# Substitutions in a minibinder against a sucrose phosphatase-like domain

The target is a sucrose phosphatase-like domain-containing protein from a marine sediment metagenome, and the sequence used here may represent only one of its domains. The site is a largely nonpolar surface of strands, loops and adjoining helices, bordered by charged residues and a glycine-rich C-terminal tail.

Target sequence: MILSFDLDGVIADTDNGLLNLLHQAARTSGNIGAMHYLQQYYARRRILLDPRGLAGPSDEVHIVTGRVPSAFEVTRAWVKNWLGPAALENLHLVSDANVERFFEEGLTEKAAKELGLRKLRVLQYIKSQVHFDNNPIIVAYLRKEGMTAVLVGGGLL

Starting minibinder, 73 residues: MITEAEKRELARLMREAKNPAEQRRAERYALRLLRKYPGEADEILRILDDNHDPEKVVEWRRARLARALGLPQ

This is the structural model for those sequences.
Amino acid sequence: MILSFDLDGVIADTDNGLLNLLHQAARTSGNIGAMHYLQQYYARRRILLDPRGLAGPSDEVHIVTGRVPSAFEVTRAWVKNWLGPAALENLHLVSDANVERFFEEGLTEKAAKELGLRKLRVLQYIKSQVHFDNNPIIVAYLRKEGMTAVLVGGGLL
Amino acid sequence: MITEAEKRELARLMREAKNPAEQRRAERYALRLLRKYPGEADEILRILDDNHDPEKVVEWRRARLARALGLPQ
């Protein structure tokens, strides 16, 4: 099977509510200290799930994440450290500066809708057969578009 | 077709999960059913949703995060 997984709240123990507040705080303060705290928050996440523990020997595993551009480098490092360098080849970072601005402005629902569209395009390209995601807006959208999306963990704040 | 026993077991695993590890076991069982019954994904997803308590999972994560940051619960 071809399996795909969200990162935050699925593989990594990220609290999306706190993360959204940290992004808003970093923008409001406009300071390097808030940005460094956010980078350390991402770097210090612990693993909740190694997706290779769910996968069978012939399964293909992909990570499809809406982490914003300021988190791309720390995310690659984190994935390499916890899941190994081979996992980077199936890591899909679908966000951009516009999505990052939505999070900073507290427009989390708008960010989720945009990420849903981008995740759908990646899932169709890789031919994902089951997708695991913790965002109910994204899961509902992917199901509407014909994907088998499993809601994992908590909902939105 | 997915059996009534398999439906009850999936529902039970989701309802009775007390922590993230037990919820992951339920999700592993769901993936096994999705492999076994590729034409019944909508029914399997419905059982997952009907027995999923998103407030419980949020509480587990918030409590863990609050303890790590020293915040009141």

Target L3, L54, V130, F132 and V150 form the hydrophobic center of the site, which meets binder helices 2 and 3, while helix 4 lies against target G153 and G154. Every structure described here is a prediction, and every outcome is computed from the modelled interface rather than measured. Each step is compared with its parent, the highest-ranking design up to that point.

## Step 1: D49→E + L65→K

Binder D49, in helix 3, forms a salt bridge with target R143, and L65, in helix 4, rests against target D15. The variant ranks lower, so the parent is kept. The model cannot place it reliably. A longer acid may fit the salt bridge less well, but the effects of the two substitutions cannot be separated.

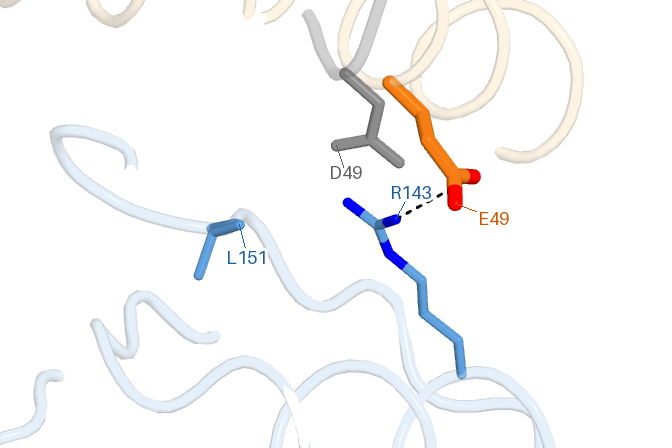
D49→E beside target R143 and L151, with the old side chain in gray, the new one in orange and target residues in blue. Throughout, dashed lines are the polar contacts of just the one model drawn; some don't hold up in repeat predictions, and the text doesn't count them.

## Step 2: E27→N + A41→G

E27 in binder helix 2 lies against target V152, while A41 in helix 3 just grazes target T148. Predicted affinity decreases sharply, and the pair is dropped. No dependable binding geometry emerges. Asparagine and glycine both have low helix propensity, so either could loosen a helix that faces the target.

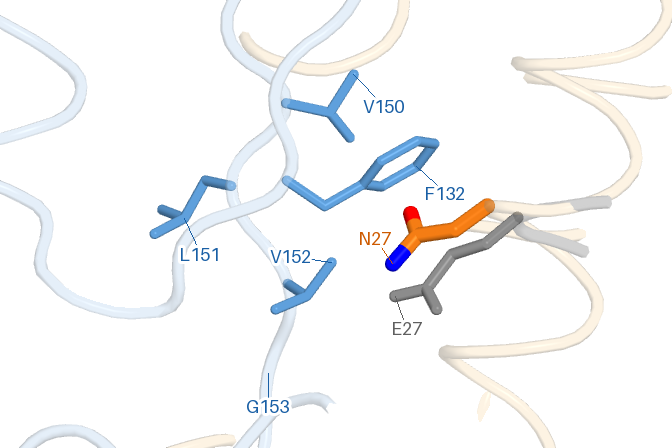
E27→N near target F132, V150 and V152.

## Step 3: L45→I

Binder L45, in helix 3, sits among target R143, T148 and V150. Exchanging it for its isomer is computed to be unfavorable, and leucine stays. The new contacts are uncertain, but because size and hydrophobicity are conserved, shape is the likely cause: isoleucine branches next to the backbone and may fill this spot less well.

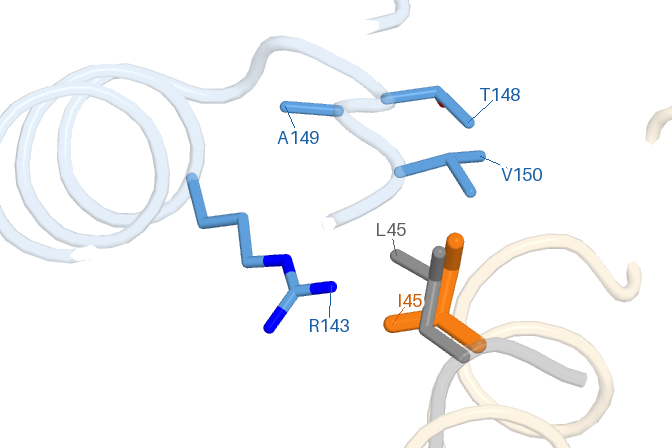
L45→I with target R143, T148, A149 and V150.

## Step 4: E27→Y

This substitution puts an aromatic ring in place of the helix 2 glutamate that contacts target V152. The variant ranks far higher and becomes the parent. Y27 lies against target L54, F132 and V150. Nearby, binder R24 gains contact with target G53 and L54, while binder R28 loses its packing with that leucine. The ring probably covers the hydrophobic center better than a carboxylate, which is costly to remove from water.

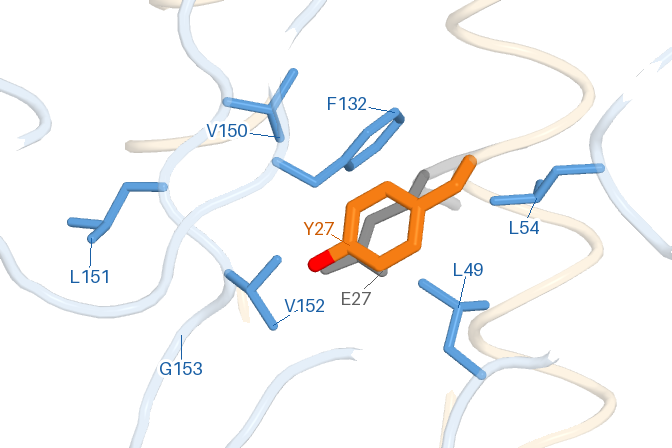
E27→Y among target L54, F132, V150 and V152.

## Step 5: L31→E

L31, one turn further along binder helix 2, is surrounded by target L3, L54, V130 and F132. Glutamate here is computed to be strongly unfavorable and is not adopted. Although the variant's placement is unreliable, a plausible explanation is that it forces a charge into a nonpolar pocket.

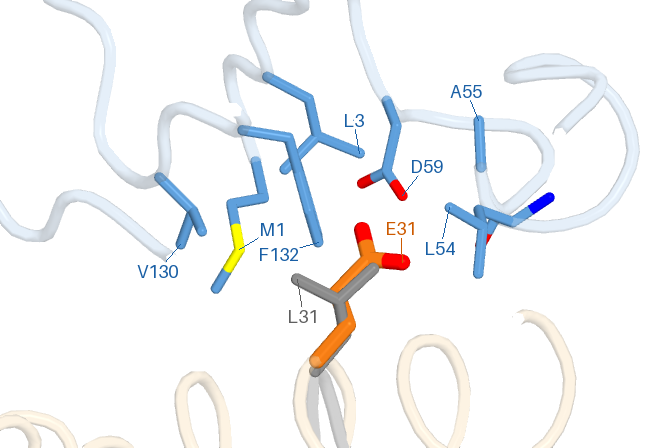
L31→E, superimposed on the parent's pose, with target L3, L54, V130 and F132.

## Step 6: V58→Q

In the current parent, V58 of helix 4 makes only marginal contact with target G154. Predicted affinity is essentially unchanged with glutamine, and the parent stands. Q58 brushes the same glycine, suggesting an exposed position that accepts a polar group.

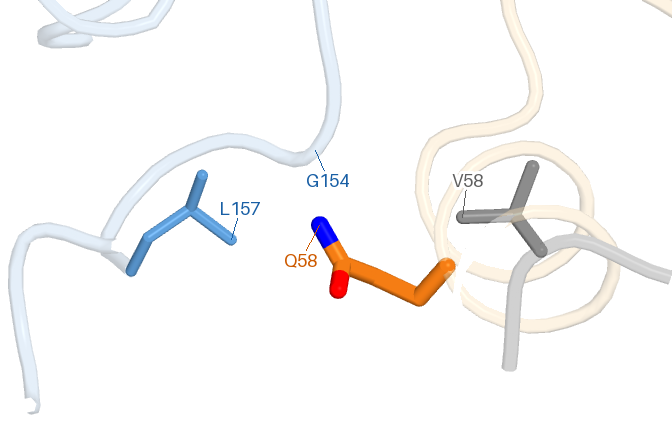
V58→Q near target G154 and L157, with the parent superimposed on the variant's pose.

## Step 7: A41→M + L69→N

Binder A41 lightly touches target T148, whereas L69 in helix 4 has no persistent target contact. The double substitution ranks far lower and is discarded. The modelled complex is too uncertain to interpret. Methionine may crowd a small space, or asparagine may weaken the binder's own packing.

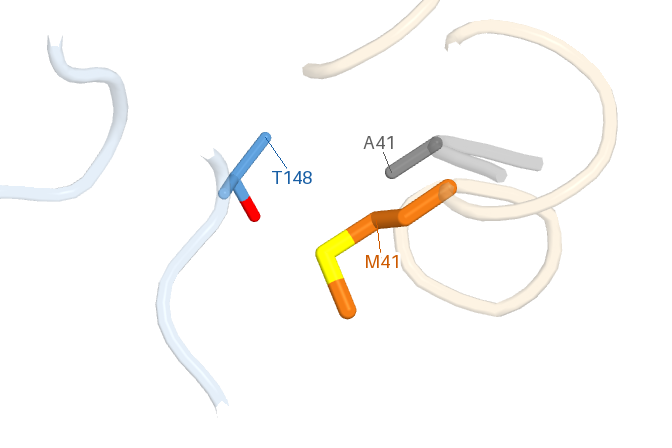
A41→M beside target T148.

## Step 8: V58→A

Binder V58, only just within reach of target G154, is shortened to alanine. The two designs rank about equally, and valine is retained. A58 has no lasting contact with the target, which implies that the valine contributes little.

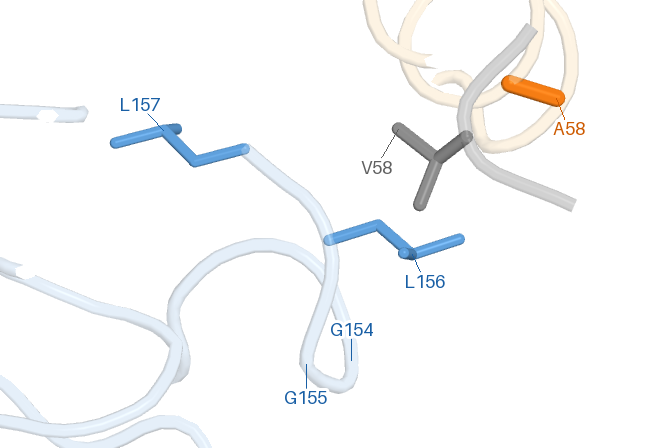
V58→A alongside target G154 to L157.

## Step 9: P20→D

P20, near the start of binder helix 2, leans on target L48. Predicted affinity increases with aspartate, and this variant becomes the parent. D20 only skims that leucine. Binder V57 and V58 now settle against target G154, and binder R24 loses contact with target G53. Aspartate may suit the partial positive charge at the helix N-terminus or allow a small repositioning, but its own contacts do not explain the gain.

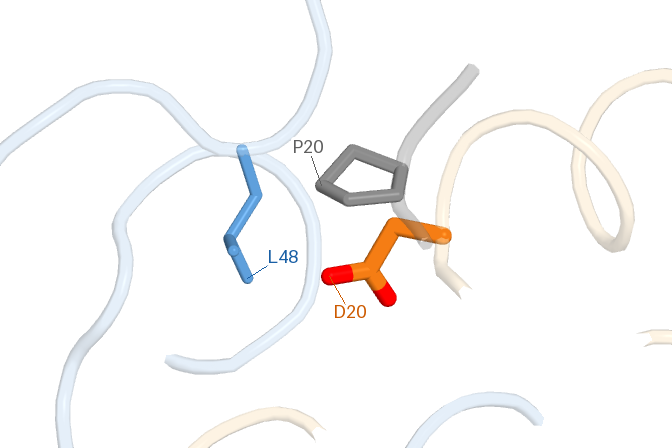
P20→D next to target L48.

## Step 10: V58→Q + R62→K

In binder helix 4, V58 now rests on target G154 and R62 forms a salt bridge with target D15. The pair is computed to be neutral and is not carried forward. Q58 keeps the glycine contact and adds a hydrogen bond to its backbone, while K62 has no regular partner. The gain and loss may cancel, or both may be minor.

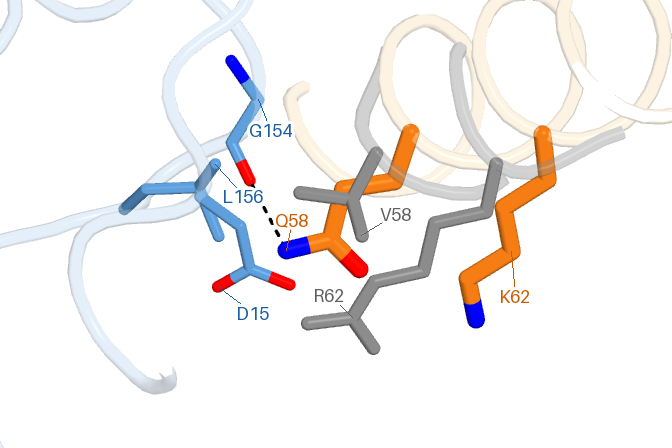
V58→Q + R62→K with target D15, G154 and L156.

## Step 11: A41→L

Binder A41, still in glancing contact with target T148, is now substituted alone. A large decrease in predicted affinity follows, so alanine remains. The variant has no well-defined position on the target. Leucine is probably too bulky, a reading consistent with the methionine variant. The glycine variant could suffer instead from flexibility, although both of those carry a second substitution.

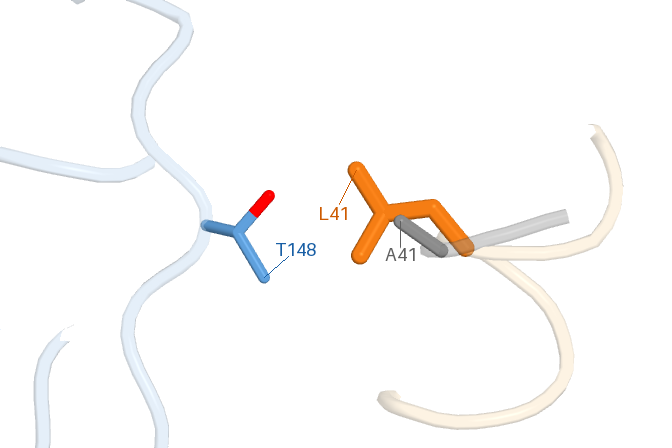
A41→L beside target T148.

## Step 12: L45→E + P54→G

Binder L45 contacts target R143, T148 and V150, and P54 in helix 4 sits on target G154. The variant ranks far below the parent, which is kept. E45 gains a salt bridge with target R143 and a hydrogen bond to the backbone of target A149, but loses target V150. G54 scarcely reaches target G153 and G154. The new polar bonds apparently fail to repay the lost nonpolar packing or proline rigidity, though neither substitution is isolated.

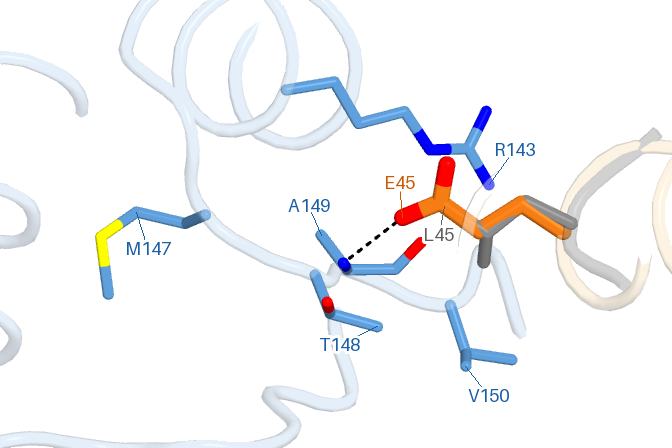
L45→E among target R143, T148, A149 and V150.

## Step 13: R24→Q + L65→R

R24 in binder helix 2 lies across target L49 and L54, while L65 no longer has a steady target contact. Together the substitutions are computed to be favorable, and both pass into the new parent. Q24 retains target L49, R65 makes slight contact with target D13 and D15, and binder R64 gains a hydrogen bond to the backbone of target I47. Removing a charge near leucines may help, as may adding a positive one near aspartates, but the credit cannot be divided.

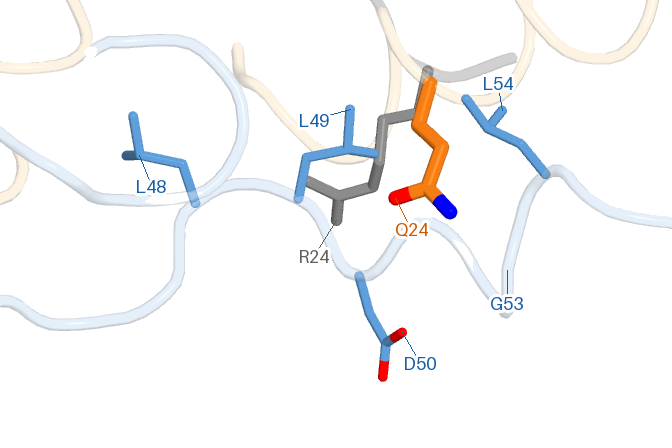
R24→Q near target L49, G53 and L54.

## Step 14: H52→D

H52, in the loop between binder helices 3 and 4, contacts target V152 and G153 and hydrogen-bonds to the latter's backbone. With aspartate the ranking hardly moves, and histidine is kept. D52 only grazes target L151 and G154. Binder Y27 takes over the hydrogen bond to target G153 but leaves target L54. Binder V57 and V58 lose target G154, with V58 meeting target L156 instead. This rearrangement may compensate for the histidine.

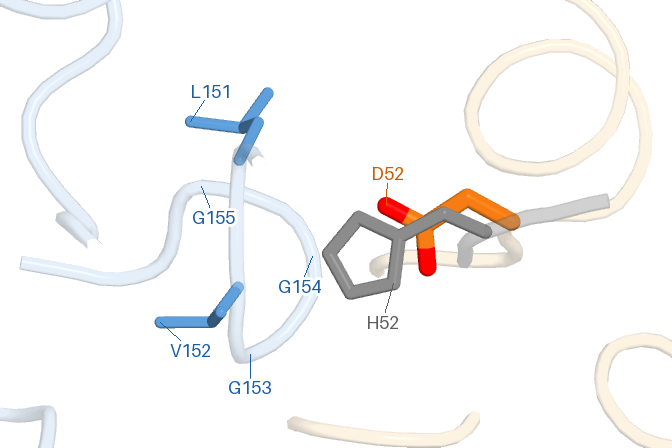
H52→D alongside target L151 to G155.

## Step 15: R28→Y

R28 in binder helix 2 donates a hydrogen bond to the backbone of target G53. Tyrosine leaves predicted affinity about level, so the parent is unchanged. Y28 rests against target L54, apparently trading a polar contact for a nonpolar one of similar worth.

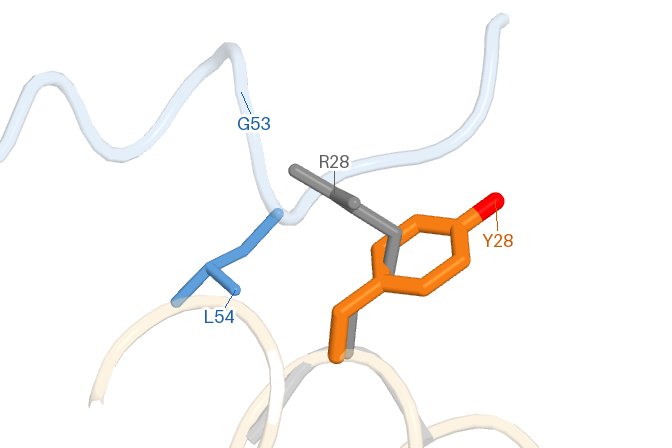
R28→Y with target G53 and L54.

## Step 16: Q24→M + V58→L

Binder Q24 contacts target L49, and binder V58 contacts target G154 and L157. The variant ranks alongside the parent and does not replace it. M24 extends over target L49, G53 and L54, whereas L58 keeps only target G154. Broader contact at one position may offset narrower contact at the other, or neither may matter much.

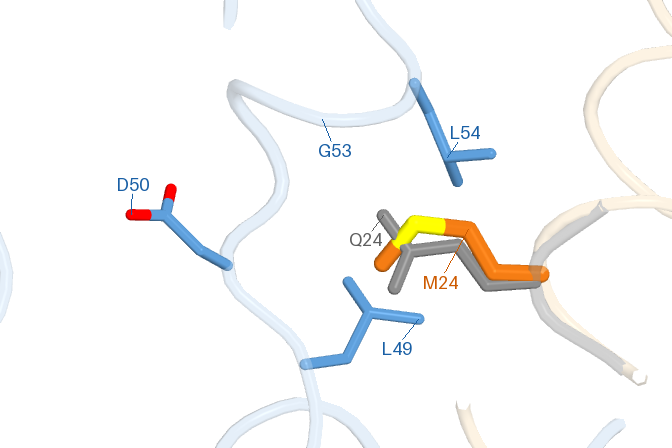
Q24→M near target L49, G53 and L54.

## The resulting design

The highest-ranking design is that of step 13, which carries P20→D + R24→Q + E27→Y + L65→R. It ranks far above the start, and its interface is predicted with confidence.

Final sequence: MITEAEKRELARLMREAKNDAEQQRAYRYALRLLRKYPGEADEILRILDDNHDPEKVVEWRRARRARALGLPQ

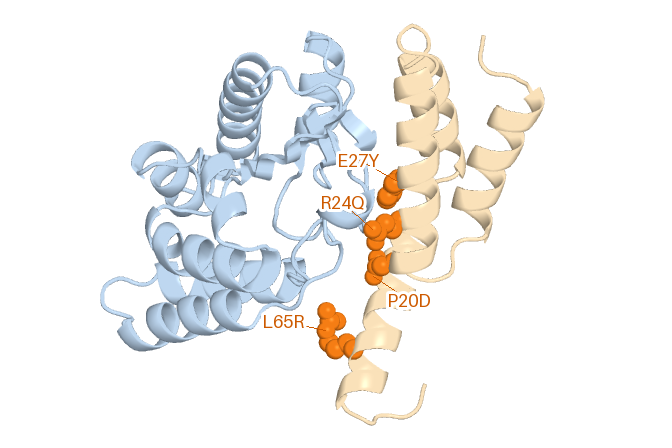
The final complex, with the target in pale blue, the binder in pale orange and the side chains that differ from the start as orange spheres.

## What the target wants from a binder

The predictions favor nonpolar coverage of the center of the site. Helix 2 supplies an aromatic ring at position 27, against target L54, F132 and V152, and a leucine at 31, among target L3, L54, V130 and F132. Helix 3 supplies a leucine at 45 that reaches target V150. Binder L34 and L48 extend this surface, although neither is varied here.

Polar contacts surround the center in the final model. Binder R35 and D49 pair with target D59 and R143, respectively, and binder R28, H52, R61 and R64 hydrogen-bond to the target backbone. Not all appear essential, since tyrosine at 28 and aspartate at 52 are tolerated, as are several side chains at 58. At the periphery, the predictions favor aspartate at 20 and the combination of glutamine at 24 with arginine at 65.

They disfavor an acid at 31, isoleucine at 45 and a bulky side chain at 41. Both paired substitutions that put glycine into a helix also rank far lower. Added polar bonds do not by themselves ensure higher predicted affinity, and the largest computed gain comes from fitting an aromatic ring to the target's hydrophobic center.